Client: How does a small helical binder hold a surface where greasy side chains lie right beside positively charged arginines and lysine? That is the problem at this site on ubiquitin-conjugating enzyme E2 2.

The target: MSTAARRRLMRDFKRMQTDPPAGVSASPVPDNVMTWNAVIIGPADTPFEDGTFRLVMHFEEQYPNKPPAVKFISEMFHPNVYATGELCLDILQNRWSPTYDVAAVLTSIQSLLNDPNTGSPANVEASNLYKDNRKEYTKRVRETVEKSWLD

The starting 63-residue minibinder: MDKEEIEEFLKYLNKEQKEILEELKEEIEKAEKAGDEEKLKEFKEILQIMLELFIDWVREQEQ

Consultant: The structures are predicted and the binding outcomes are computed from them, so nothing here is measured. At the start, the binder's helices 2 and 3 cover the target's M10, F13 and P30, while binder glutamates pair with the target's R6, R7, R11 and K14.

Client: Could the binder swap E42P cost it some predicted grip?

Consultant: Yes, the modelled grip loosens greatly. E42, in helix 3, forms a salt bridge with target R11, and the variant has no reliable placement. Proline removes the charge and probably distorts the helix.

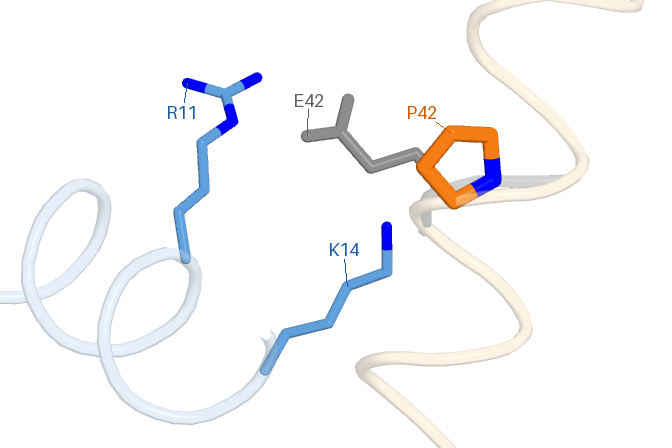
E42P overlaid on the earlier pose, with the old side chain gray, the new one orange and target R11 and K14 blue. Here and below, any dashes link polar atoms that lie close in one sampled model; the description keeps to bonds found in a majority of the models.

Client: Is E16M a predicted upgrade over the running best?

Consultant: No, it's a large predicted downgrade. E16, in helix 2, pairs with target R6. Neutral methionine cannot, which may be why no convincing complex emerges.

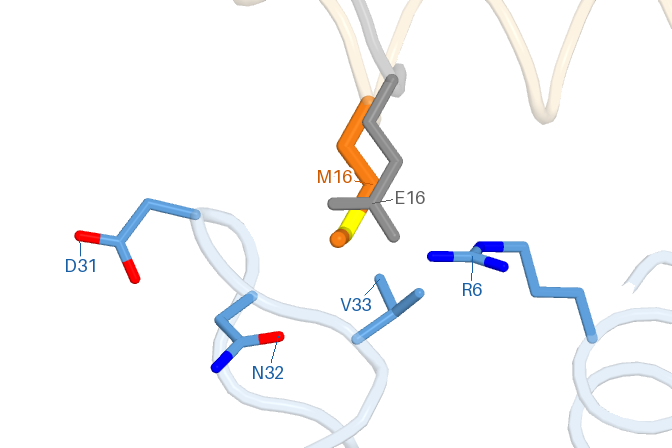
E16M with target R6, D31, N32 and V33.

Client: Claim: Q17R and the running best are predicted to bind about equally. True or false?

Consultant: False; computed binding is far worse. Q17, in helix 2, hydrogen-bonds to the backbone of target P30 and rests against D31. Arginine leaves the docking uncertain, perhaps because it is too long for that spot.

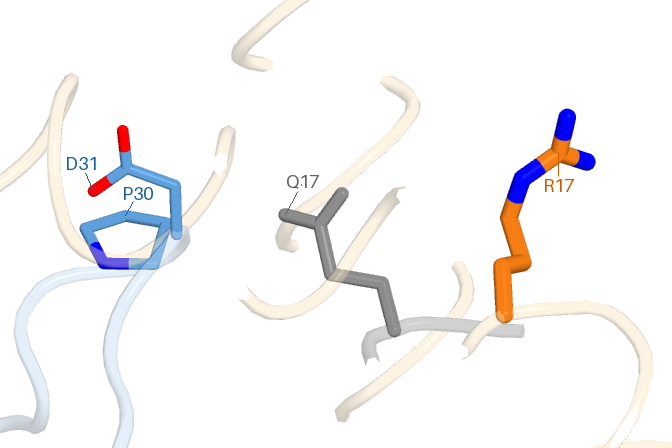
Q17R overlaid on the earlier pose, with target P30 and D31.

Client: Could E23P weaken the modelled hold?

Consultant: Yes, the modelled hold weakens sharply. E23 touches target M1 and S2 and pairs with R6. The variant finds no dependable position, plausibly because proline, lacking a backbone NH, disrupts helix 2.

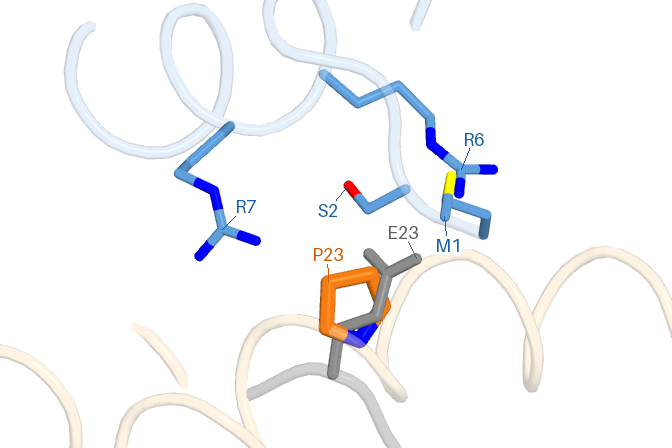
E23P overlaid on the earlier pose, with target M1, S2, R6 and R7.

Client: Is L53Y an upgrade for computed binding?

Consultant: Yes, it's a predicted upgrade and becomes the running best. Tyrosine keeps this helix 3 leucine's contacts with target F13, P28 and P30, adding hydrogen bonds to S27 and the P28 backbone. A ring with a polar tip seems to suit the edge of the greasy patch.

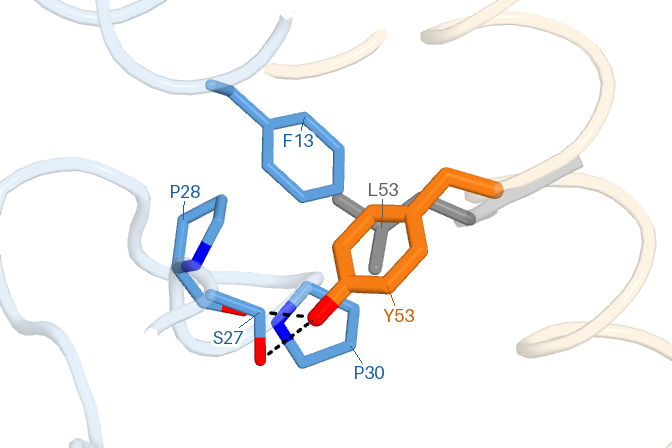
L53Y with target F13, S27, P28 and P30.

Client: True or false: adding E27Q leaves predicted binding about equal?

Consultant: False; it is predicted to be far worse. E27, in helix 2, now only grazes target R7, and glutamine makes no lasting contact. Binder E23 switches from target R6 to R7, and binder E19 and I20 also lose R6, which may contribute.

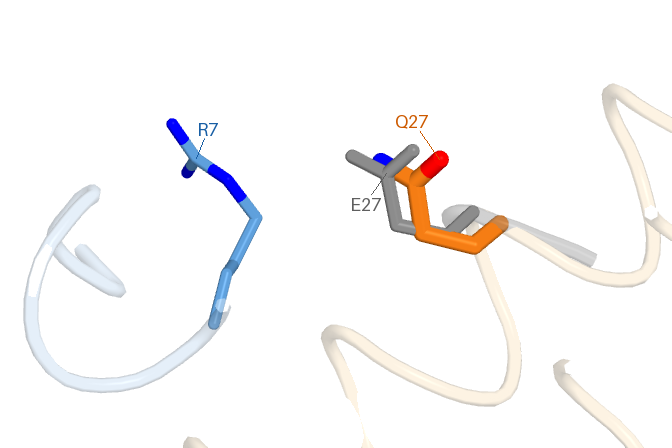
E27Q with target R7.

Client: Could E27A cost some expected grip?

Consultant: Yes, the expected grip loosens greatly. Alanine gives up the glancing contact with target R7, and nothing else shifts. The contacts don't explain so large a drop, though longer-range charge attraction might.

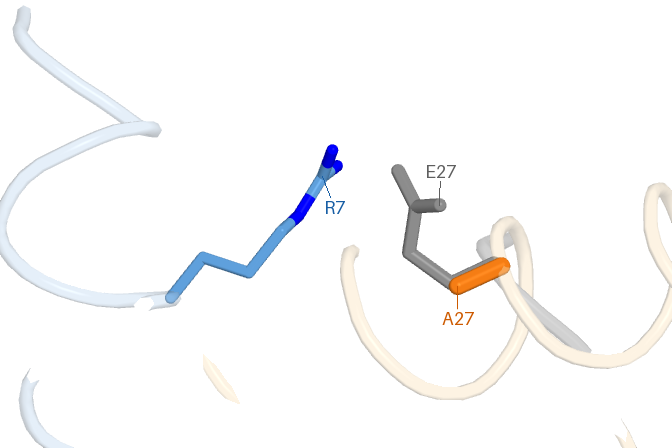
E27A with target R7.

Client: Is N14H a modelled step up?

Consultant: No, it's a big step down in the model. N14, in a binder loop, hydrogen-bonds to the backbone of target D31. Histidine merely leans on D31, suggesting that the bond matters.

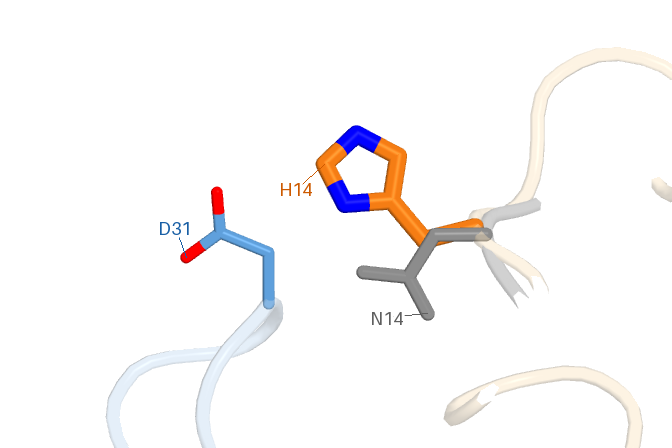
N14H with target D31.

Client: Claim: I46L matches the running best in predicted binding. True or false?

Consultant: False; it is predicted to bind worse. Both side chains reach from helix 3 to target M10, R11 and K14, so the contacts offer no explanation. Isoleucine's branching may simply fit better.

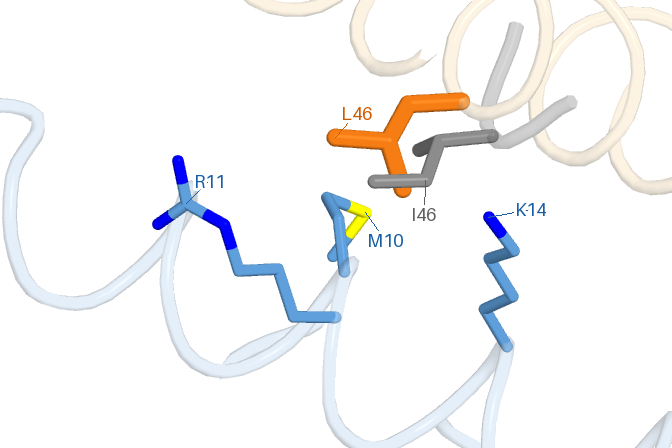
I46L with target M10, R11 and K14.

Client: Could E42M loosen the computed grip?

Consultant: Yes, the computed grip is far looser. Methionine still lies against target R11 but loses the salt bridge. Since methionine suits helices, the missing charge is the likely cause.

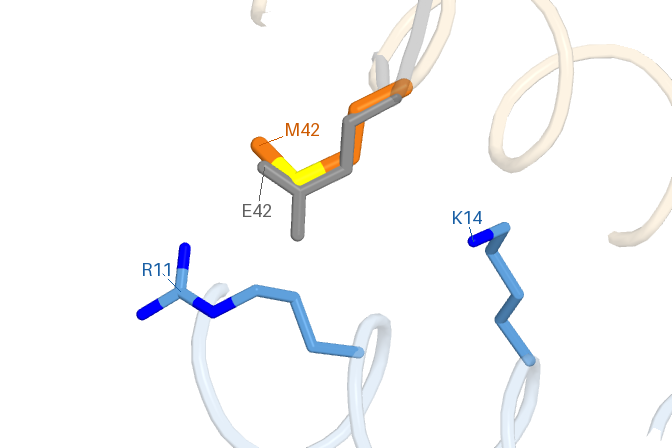
E42M with target R11 and K14.

Client: Is W57Y a predicted upgrade?

Consultant: No, it's a predicted downgrade. W57, in helix 3, covers target P30 and D31. Tyrosine keeps P30 and hydrogen-bonds to D31, but that apparently cannot replace the broader ring.

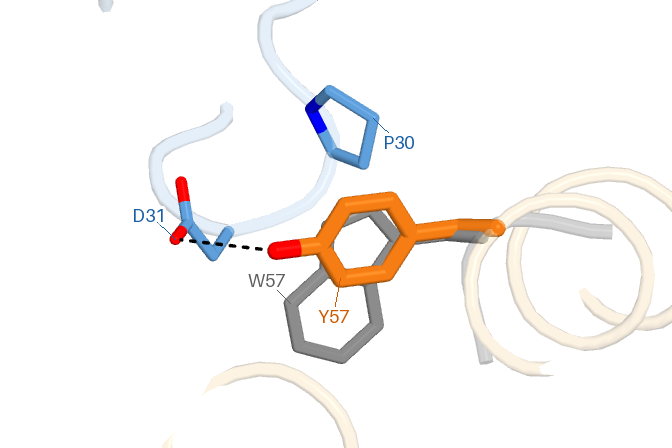
W57Y with target P30 and D31.

Client: True or false: with Y53 in the binder, Q17R leaves modelled binding about equal?

Consultant: False; modelled binding is again far worse. Glutamine's fit against target P30 and D31 gives way to an uncertain placement. Even beside an aspartate, a positive charge seems no substitute for that backbone hydrogen bond.

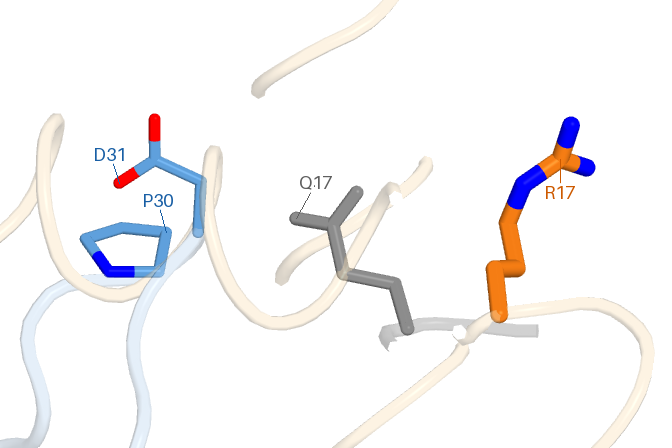
Q17R superimposed on the earlier pose, with target P30 and D31.

Client: Could E45R cost the binder some predicted hold?

Consultant: Yes, the predicted loss is large. E45, in helix 3, forms a salt bridge with target K14. Arginine still touches that lysine, but presumably turns attraction into repulsion.

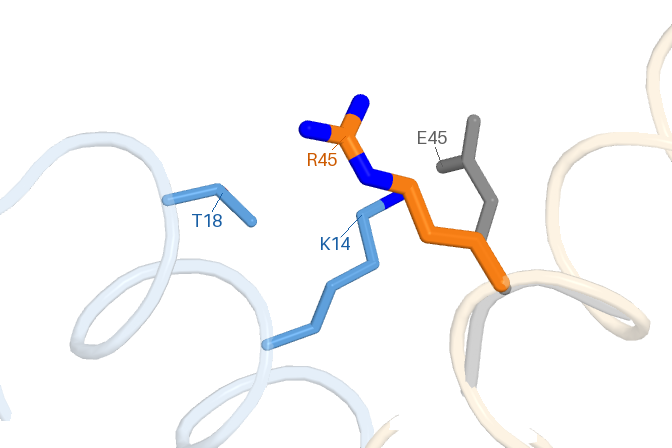
E45R with target K14 and T18.

Client: Does E42S improve on the running best in the model?

Consultant: No, modelled binding falls steeply. Serine trades the salt bridge with target R11 for a hydrogen bond to K14. A neutral polar group appears insufficient here.

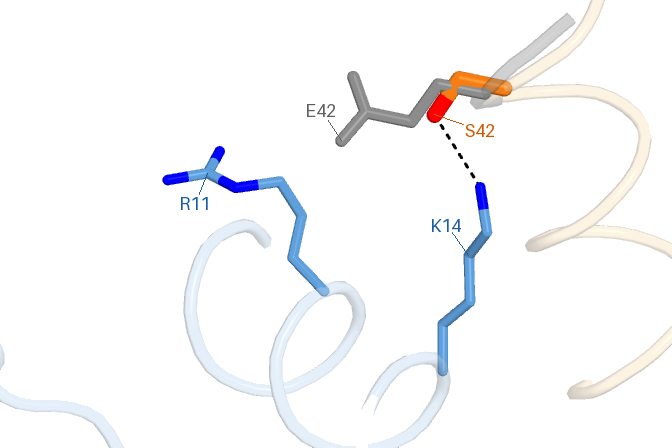
E42S with target R11 and K14.

Client: Claim: E23Y and the running best have about equal computed binding. True or false?

Consultant: True, they are predicted to be about equal, so E23 stays. Glutamate touches target T3 and pairs with R6, whereas tyrosine lies against S2, R7 and M10. That packing may offset the losses, which include binder E19 and I20 leaving target R6, and binder I46 leaving target R11.

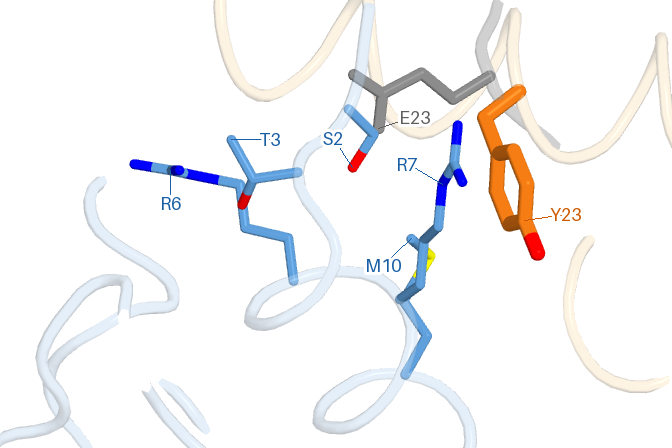
E23Y with target S2, T3, R6, R7 and M10.

Client: Could E23D cost some modelled grip?

Consultant: No, the modelled grip tightens, and the swap joins L53Y in the running best. The shorter acid touches target S2 and pairs with R7 instead of R6. Binder E16 gains a hydrogen bond to the backbone of target V33, while binder E19 trades its R6 bridge for contact with target M1. The benefit may come from this whole rearrangement.

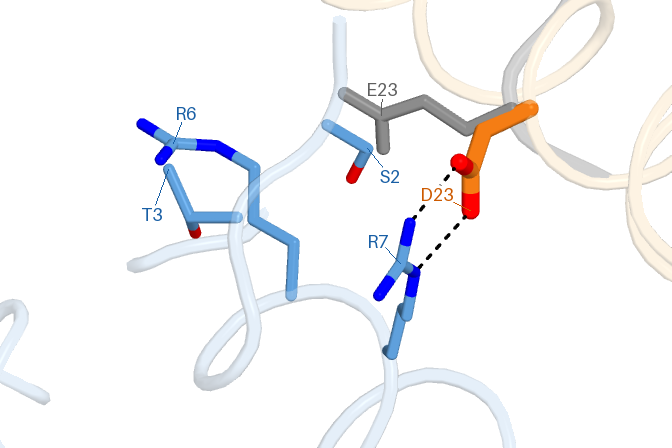
E23D with target S2, T3, R6 and R7.

Client: Is E27Q a predicted upgrade on this background?

Consultant: Yes, now it's a predicted upgrade, and it is carried forward. Glutamine rests against target R7 where glutamate forms a salt bridge. Binder E16 gains target M1 and N32, binder E19 loses M1, and binder D23 moves from target S2 to T3. With D23 already pairing with R7, a second acid may be dispensable.

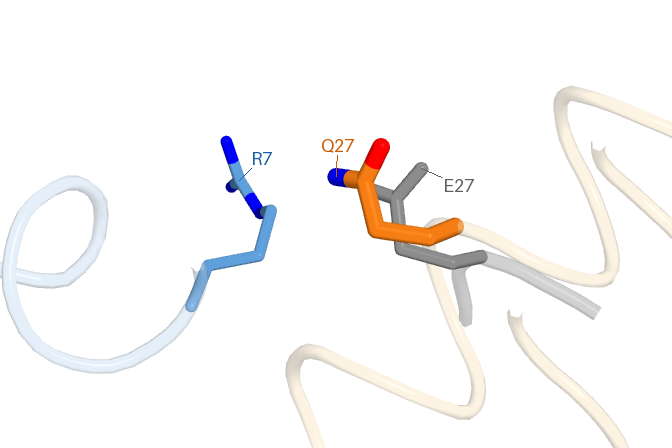
E27Q beside target R7.

Client: True or false: E42D leaves expected binding about equal?

Consultant: True, expected binding is about the same, so E42 stays. Aspartate keeps the salt bridge to target R11 and adds one to K14, while binder D23 loses target T3. Charge seems to matter more than length here.

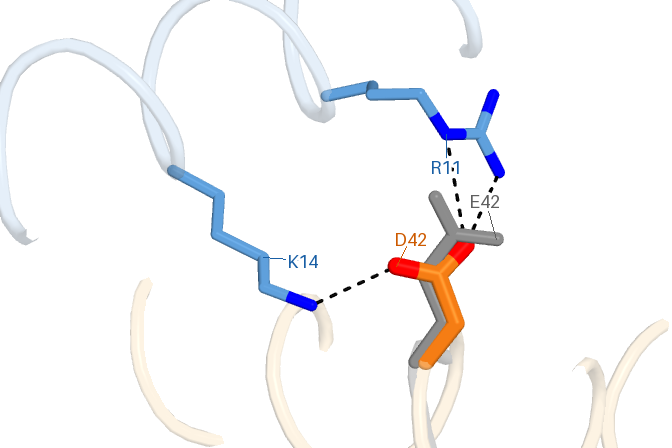
E42D with target R11 and K14.

Client: Which design comes out best overall?

Consultant: L53Y/E23D/E27Q, which has a confidently modelled interface and is predicted to bind far better than the start.

Its sequence: MDKEEIEEFLKYLNKEQKEILEDLKEQIEKAEKAGDEEKLKEFKEILQIMLEYFIDWVREQEQ

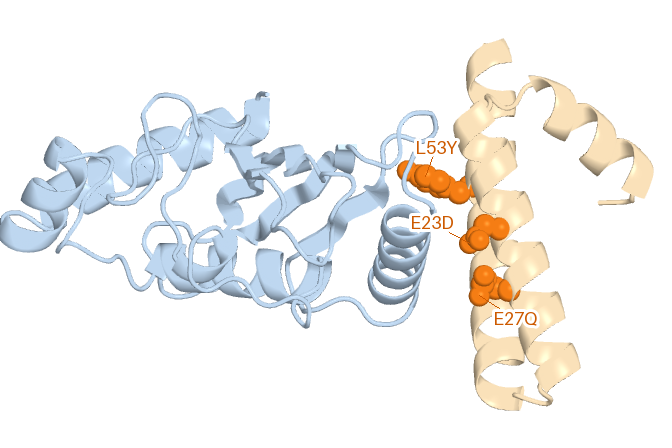
The whole final complex, with the target pale blue, the binder pale orange and the L53Y/E23D/E27Q side chains as orange spheres.

Client: So what does this target want from a binder?

Consultant: The predictions favor a hydrophobic center, with binder I20, I46, I49 and M50 over the patch around target M10 and F13, and isoleucine rather than leucine at 46. Beside target P30, they favor tryptophan at binder position 57 and tyrosine at 53, which hydrogen-bonds to the target's P28 backbone. The amides of binder N14 and Q17 bond to the target backbone nearby.

Around that center, they favor acids at binder positions 16, 23, 42 and 45, facing target R6, R7, R11 and K14 respectively. Either acid serves at 42. Aspartate does best at 23, although tyrosine matches glutamate there, and glutamine at 27 helps only in the design carrying D23.

They disfavor proline at helical positions 23 and 42, arginine at 17 or 45, histidine at 14, and losing the charge at 16 or 42. And since one swap can hurt on one background and help on another, judge each alongside its neighbors.